The target was a FabA-like domain protein from Prevotellaceae. Its binding site combined a proline-rich loop and the helical segments on either side with neighbouring strands and a second loop, a largely nonpolar surface dotted with polar groups.

Target sequence: MKLKDNFYTIENATHDADNHVFDVRLNPSHAIYAAHFPDNPITPGACTLQMVGELTEEVAAKPLQLACAKNVKYLAPLTPMATPCPTFALNIRQETNSWLVKAEVKNGEQVFAKLSLVYE

Starting antibody Fv: VH: QVQLVQSGAEVKKPGASVKVSCKASGYTFTNSYMHWVRQAPGQGLEWMGTISLKSGKTNYAQKFQGRVSMTRDTSTSTVYMELSSLRYEDTAVYYCARALVFVYGGSTFSLGGGFVYWGQGTLVTVSS VL: QSVLTQPASVSGSPGQSITISCTGTSSDVGDYIIYSWYQQHPGKAPKLMIYEVFFRASGVSSRFSGSKSGNTASLTISGLQAEDEADYYCFSIDSSGNKVFGGGTKLTVL

Here is the predicted structure of the unmutated complex.
Amino acid sequence: MKLKDNFYTIENATHDADNHVFDVRLNPSHAIYAAHFPDNPITPGACTLQMVGELTEEVAAKPLQLACAKNVKYLAPLTPMATPCPTFALNIRQETNSWLVKAEVKNGEQVFAKLSLVYE
Amino acid sequence: QVQLVQSGAEVKKPGASVKVSCKASGYTFTNSYMHWVRQAPGQGLEWMGTISLKSGKTNYAQKFQGRVSMTRDTSTSTVYMELSSLRYEDTAVYYCARALVFVYGGSTFSLGGGFVYWGQGTLVTVSS
Amino acid sequence: QSVLTQPASVSGSPGQSITISCTGTSSDVGDYIIYSWYQQHPGKAPKLMIYEVFFRASGVSSRFSGSKSGNTASLTISGLQAEDEADYYCFSIDSSGNKVFGGGTKLTVL
């Protein structure tokens, strides 16, 4: 099942060559937050990774399969109460049989995650 | 460094109650969750419930609602699990387990589902 | 029977790669997003190998990796060794906050 339009919504998207910047709104009332972290809700890292994949599919306009997670770093907890509208900045390059994605999840100068992924 | 030490093995009759303790050391007690997981002989792992060490709020598996009680004592860094109305099928090893924590900006965040610290287990045998 | 379905057993020879699957039947978007994997040798407490689908716990060999596709999580063990022979449990959380273990997979090496 997709998280788009349920766990988060896209509020703005800007595309410039290989660079794609998405402003998303997290749903702090989503069951994922209550189910996983009732005292201190945080966005699970697995959700952040799935969101990057879904946003990449928006750019590729087709379903994609994660082939490799070259590097994934979670640098700070992304909490929906403190950061309801994070930015997902993606650099997406299409090669012959793959999509190379570098993603940065941030709010202003604060970086929550950096990801380097390969989709097919 | 982080240790969870459980109380010793117990033998109980059907209908009795058992209270297993889990004492934590080597870290700050109050900003995480403690989980209880059991394993019947030759069987798989079964989650029983979770207690927030900060708030004392509990979430029990539906199967154990009405029979299980989890409490904590912050002054002794100890968590308790009590199971009442014991049946033969409650014979199992009972584990306490604690998830990974992530500390940022003076706040502690528990990572969901990553139980990195386990007690040694407490065998509870229910027999007549 | 567990709502997280694992094969009862898998086997492989030393040096091979094997994959253990874990499938949850999702009825809600919040079901089975986070997966963990535990190794258990006889008589011992479980040991966390993988958390949040992809991340190795501290001290876990890079021969262990996790992945997910749709509602199926996978644990892959490359370069299989004799000490990898154990029971393996997947774990996840449903949308109601219930923690769920899979039924377990016995891995036999050889």

Binder residues are marked HC (heavy chain) or LC (light chain), unmarked residues are the target's, and numbering is sequential along each chain. At the start, the heavy chain lay against P38, D39, I42, A76 and P77, while the light chain reached from I32 and H36 across to L49 and Y74. All structures and binding effects here were computed, and would need to be confirmed by experiment.

The first variant, LC F55W, enlarged a CDR-L2 phenylalanine that rested on V72 and Y74. It scored below the starting design. No reliable bound structure emerged, so the cause was uncertain, but the indole may have been too bulky for this surface.

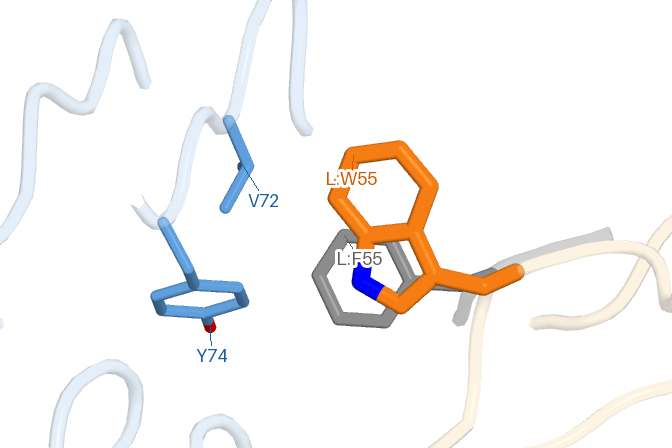
LC F55W beside V72 and Y74, with the old side chain in gray, the new one in orange and target residues in blue. Throughout, dashed lines are the polar contacts of just the one model drawn; only those that persist from model to model count as bonds in the text.

LC I93Q placed an amide in CDR-L3, where isoleucine lay against H36. Predicted binding was much weaker, and the complex could not be modelled with confidence. A flexible, polar side chain was probably a poor substitute for compact nonpolar contact with the histidine ring.

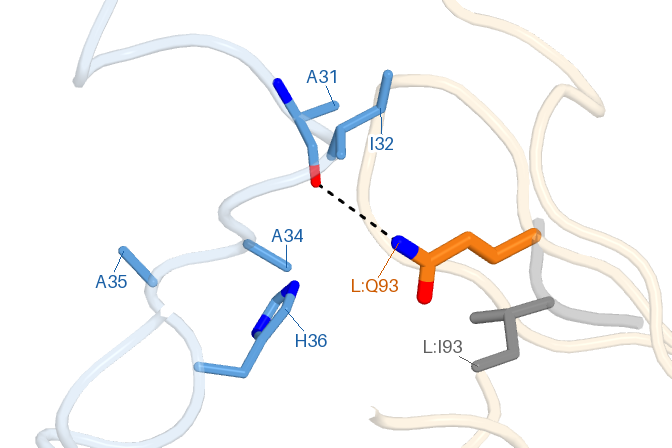
LC I93Q with target residues A31, I32, A34, A35 and H36.

HC S55D/F109L was combined with LC V29L. HC S55 in CDR-H2 grazed D39, HC F109 in CDR-H3 covered N40, I42 and P77, and LC V29 in CDR-L1 met M1 and N6. The variant scored far below the start and gave no dependable pose. Charge repulsion at D39 and loss of the aromatic ring were both plausible causes, but neither was tested alone.

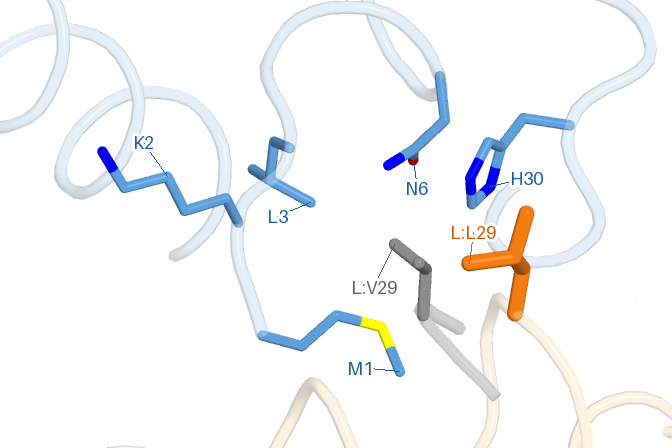
LC V29L with target residues M1, K2, L3, N6 and H30.

LC S26R lengthened a CDR-L1 residue that only brushed M1. It was predicted to be neutral and was not kept. The arginine found no lasting partner, and the pose shifted: HC S110 gained F37 and LC I33 gained A46 and C47, while HC F102 left A76 and P77 and HC F109 left N40. These changes may have cancelled out.

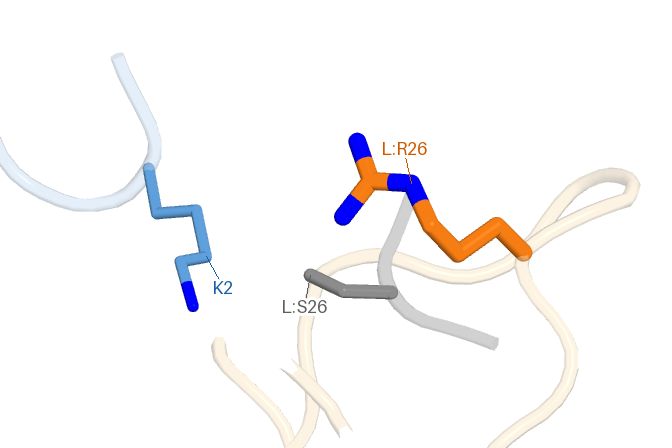
LC S26R near target K2, with the old binder laid onto the new pose.

Next came HC S110I with LC I93D/K99H. HC S110 in CDR-H3 lightly touched F37 and I42, LC I93 contacted H36, and LC K99 in CDR-L3 just reached A35. The set was predicted to be deleterious, and its binding geometry was uncertain. As with LC I93Q, polarity at that position may have been costly, although the other mutations could have contributed.

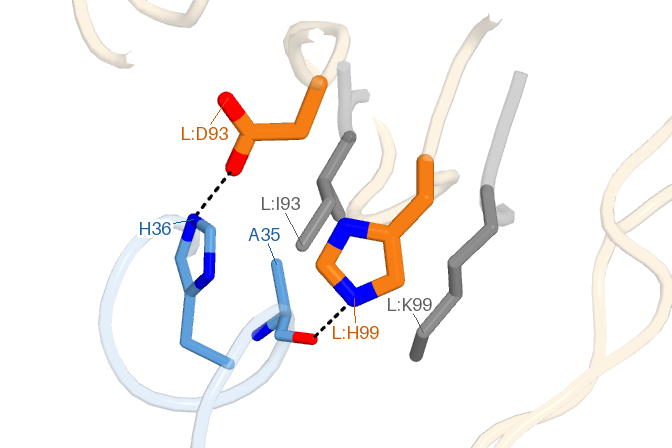
LC I93D/K99H with target residues A35 and H36.

LC I34Q replaced a CDR-L1 isoleucine seated against H36 and P44. This variant scored far below the starting design, which remained the current lead. No trustworthy pose was available, but burying an amide against these rings would probably have cost hydration with little in return.

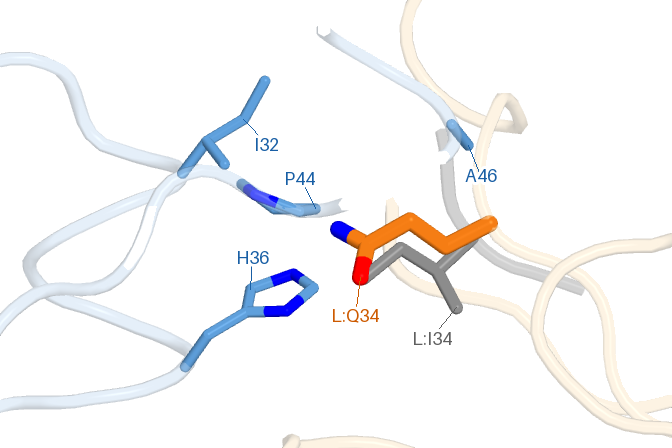
LC I34Q with target residues I32, H36, P44 and A46.

HC S110P was tried with LC F54L/D94G. The serine had skimmed F37 and I42, LC F54 in CDR-L2 had leaned on L49 and L66, and LC D94 in CDR-L3 had grazed A35. Predicted binding was stronger, and this became the current lead. HC P110 packed against F37, N40 and I42, LC L54 kept L49 and exchanged L66 for V72, and LC G94 brushed I32. Elsewhere, LC I34 gained A46 and LC V29 lost N6. Proline may have stiffened CDR-H3 while adding nonpolar contact, and leucine may have suited the strand surface, but their contributions could not be separated from each other or from the glycine's.

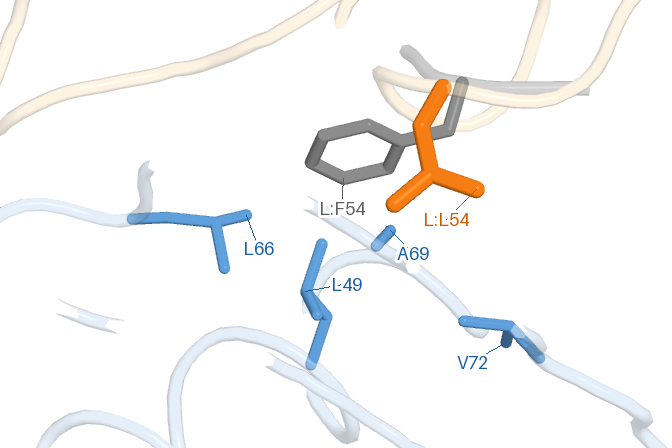
LC F54L with target residues L49, L66, A69 and V72.

LC S95T added a methyl group to a CDR-L3 serine in glancing contact with H30, A31 and I32. It scored above the current lead and was carried forward. Threonine made the same faint contacts, and HC P110 lost I42, so the interface did not explain the gain.

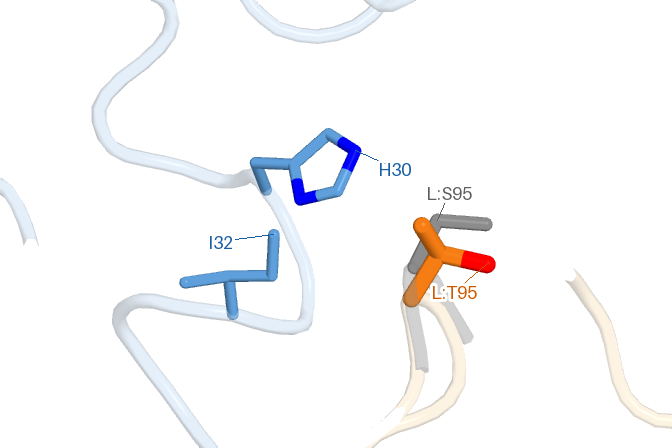
LC S95T with target residues H30 and I32.

HC Y33W/S52K was paired with LC D31T. In the current lead, HC Y33 in CDR-H1 lay on F37 and P38, HC S52 in CDR-H2 hydrogen-bonded to D39, and LC D31 in CDR-L1 touched M1. Predicted binding was weaker, and the set was dropped. HC K52 formed a salt bridge with D39 and LC T31 retained M1, but HC W33 had no stable contact. HC S55 also lost its hydrogen bond to D39, and HC F102 lost Y74. The salt bridge apparently did not make up for these losses.

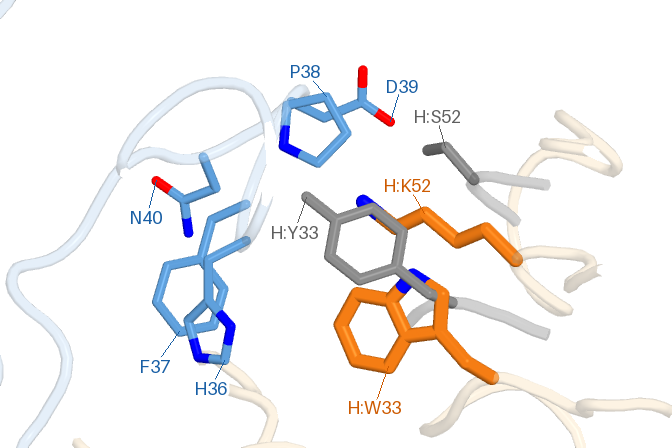
HC Y33W/S52K with the target stretch from H36 to N40.

LC G97I introduced a branched side chain at a CDR-L3 glycine that scarcely reached A35. The mutation was predicted to be deleterious and was discarded. Isoleucine did not engage the target, although HC P110 regained I42, LC L54 gained A69, and the HC G113 backbone bonded to H36. These gains did not account for the result; perhaps the loop needed glycine's flexibility.

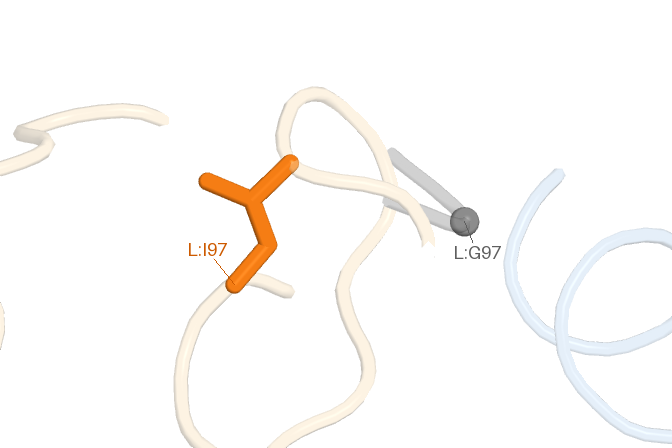
LC G97I, with the old binder laid onto the new pose and no target residue close enough to draw.

LC F55L shrank the CDR-L2 phenylalanine, which by then contacted V72. The variant scored above the current lead and replaced it. Leucine settled against Y74. Taken with the tryptophan result, this suggested that the position preferred a moderately sized aliphatic group to a large ring.

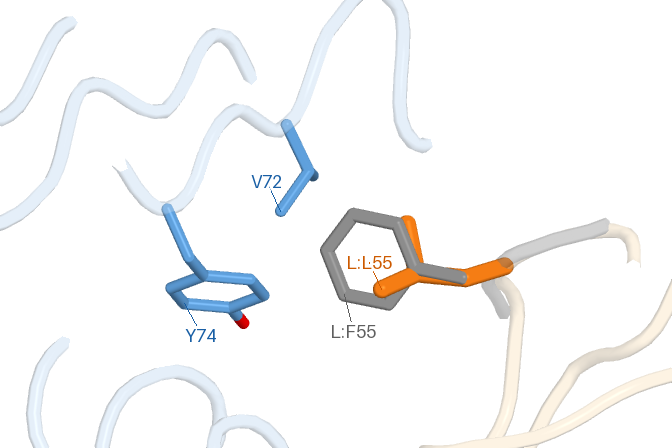
LC F55L with target residues V72 and Y74.

LC G30M changed a CDR-L1 glycine that had no persistent target contact. Predicted binding was essentially unchanged, and glycine stayed. Methionine made no steady contact either, presumably because the position lay outside the interface.

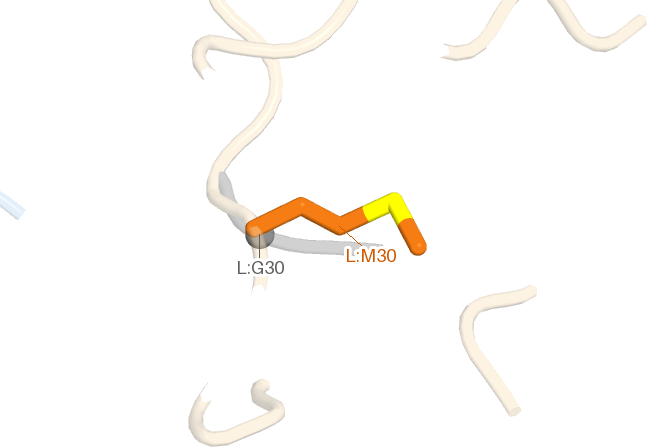
LC G30M, with no target residue near enough to be shown.

HC Y104Q came with LC D31G/K99Q. HC Y104 in CDR-H3 covered A76 and P77 and hydrogen-bonded to Q110, while LC D31 and LC K99 bonded to the backbones of M1 and A35, respectively. The combination was predicted to be neutral and was not adopted. HC Q104 kept only A76, and the two light-chain contacts became marginal. HC S52 lost D39 and LC V53 lost L49, whereas HC Y33 gained a bond to the P38 backbone and HC P110 met I42. The lost contacts may have been worth little, or the new ones may have compensated.

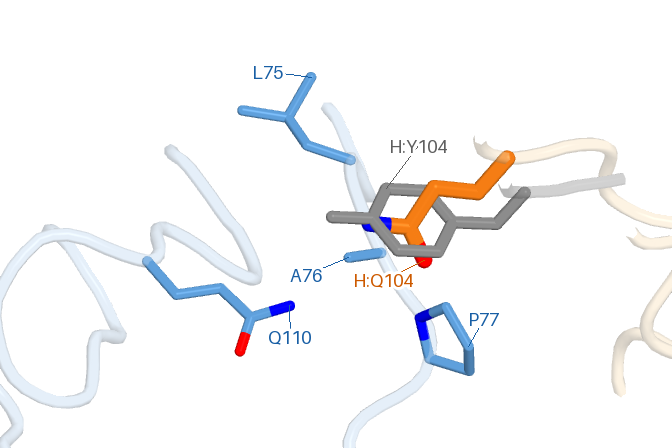
HC Y104Q with target residues L75, A76, P77 and Q110.

LC D31E extended the aspartate that lay against M1 and bonded to its backbone. It scored about level with the current lead, which was retained. Glutamate only grazed M1, suggesting that this hydrogen bond at the target's terminus contributed little.

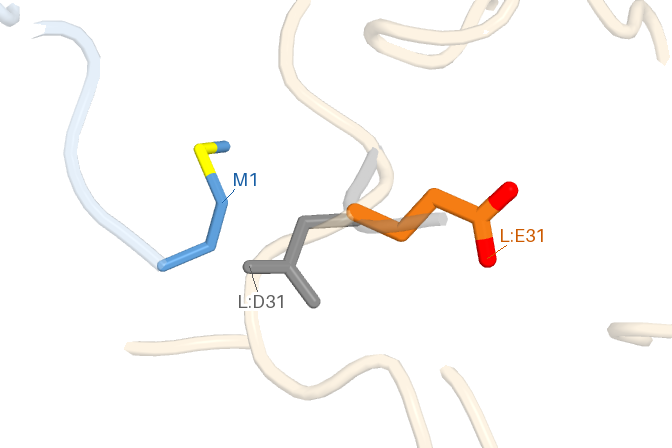
LC D31E with target residue M1.

HC G112Y put an aromatic ring on a CDR-H3 glycine whose backbone hydrogen-bonded to H36. It was predicted to be beneficial and was kept. Tyrosine preserved that bond, packed against I32, H36, I42 and P44, and added a hydrogen bond to the I42 backbone. HC Y33 gained packing with H36, the HC L111 backbone bonded to the same histidine, and HC N59 met F37, while HC S52 and HC S55 lost their bonds to D39. The ring probably filled a vacant, mostly nonpolar hollow, outweighing those polar losses.

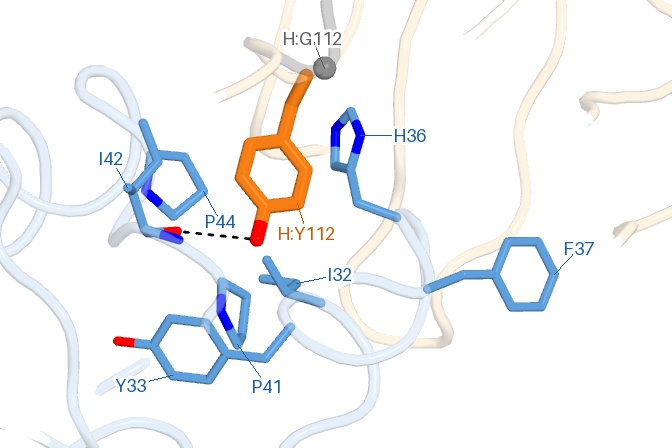
HC G112Y with target residues I32, Y33, H36, F37, P41, I42 and P44.

The best design overall carried HC S110P/G112Y and LC F54L/F55L/D94G/S95T. Its predicted binding was far stronger than that of the start, and its interface was modelled with confidence.

Final sequence: VH: QVQLVQSGAEVKKPGASVKVSCKASGYTFTNSYMHWVRQAPGQGLEWMGTISLKSGKTNYAQKFQGRVSMTRDTSTSTVYMELSSLRYEDTAVYYCARALVFVYGGSTFPLYGGFVYWGQGTLVTVSS VL: QSVLTQPASVSGSPGQSITISCTGTSSDVGDYIIYSWYQQHPGKAPKLMIYEVLLRASGVSSRFSGSKSGNTASLTISGLQAEDEADYYCFSIGTSGNKVFGGGTKLTVL

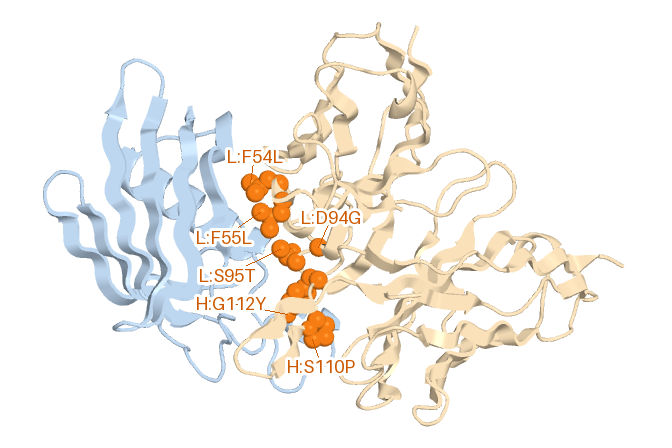
The whole final complex, with the target in pale blue, the binder in pale orange and side chains that differ from the start as orange spheres.

Overall, the predictions favored close nonpolar packing around H36, I42 and P44, with tyrosine at HC 112 and isoleucine retained at LC 34. Isoleucine also appeared preferable at LC 93, although it was not among the final design's main contacts. Across L49, V72 and Y74, they favored leucine at LC 55, while leucine at LC 54, like proline at HC 110, was supported only as part of a combination. The rest of the modelled interface included HC Y33 against H36 and F37, the aromatics HC F102, HC Y104 and HC F109 around P77, and hydrogen bonds from LC E52, which was never varied, to the G45 and A46 backbone. Threonine was preferred at LC 95 for no evident structural reason.

The predictions argued against polar replacements at LC 34 and LC 93, tryptophan at LC 55 and a bulky branched residue at LC 97. Mutations near the target's N-terminus brought no predicted gain, and hydrogen bonds to M1 and D39 seemed to matter less than a well-fitted hydrophobic centre.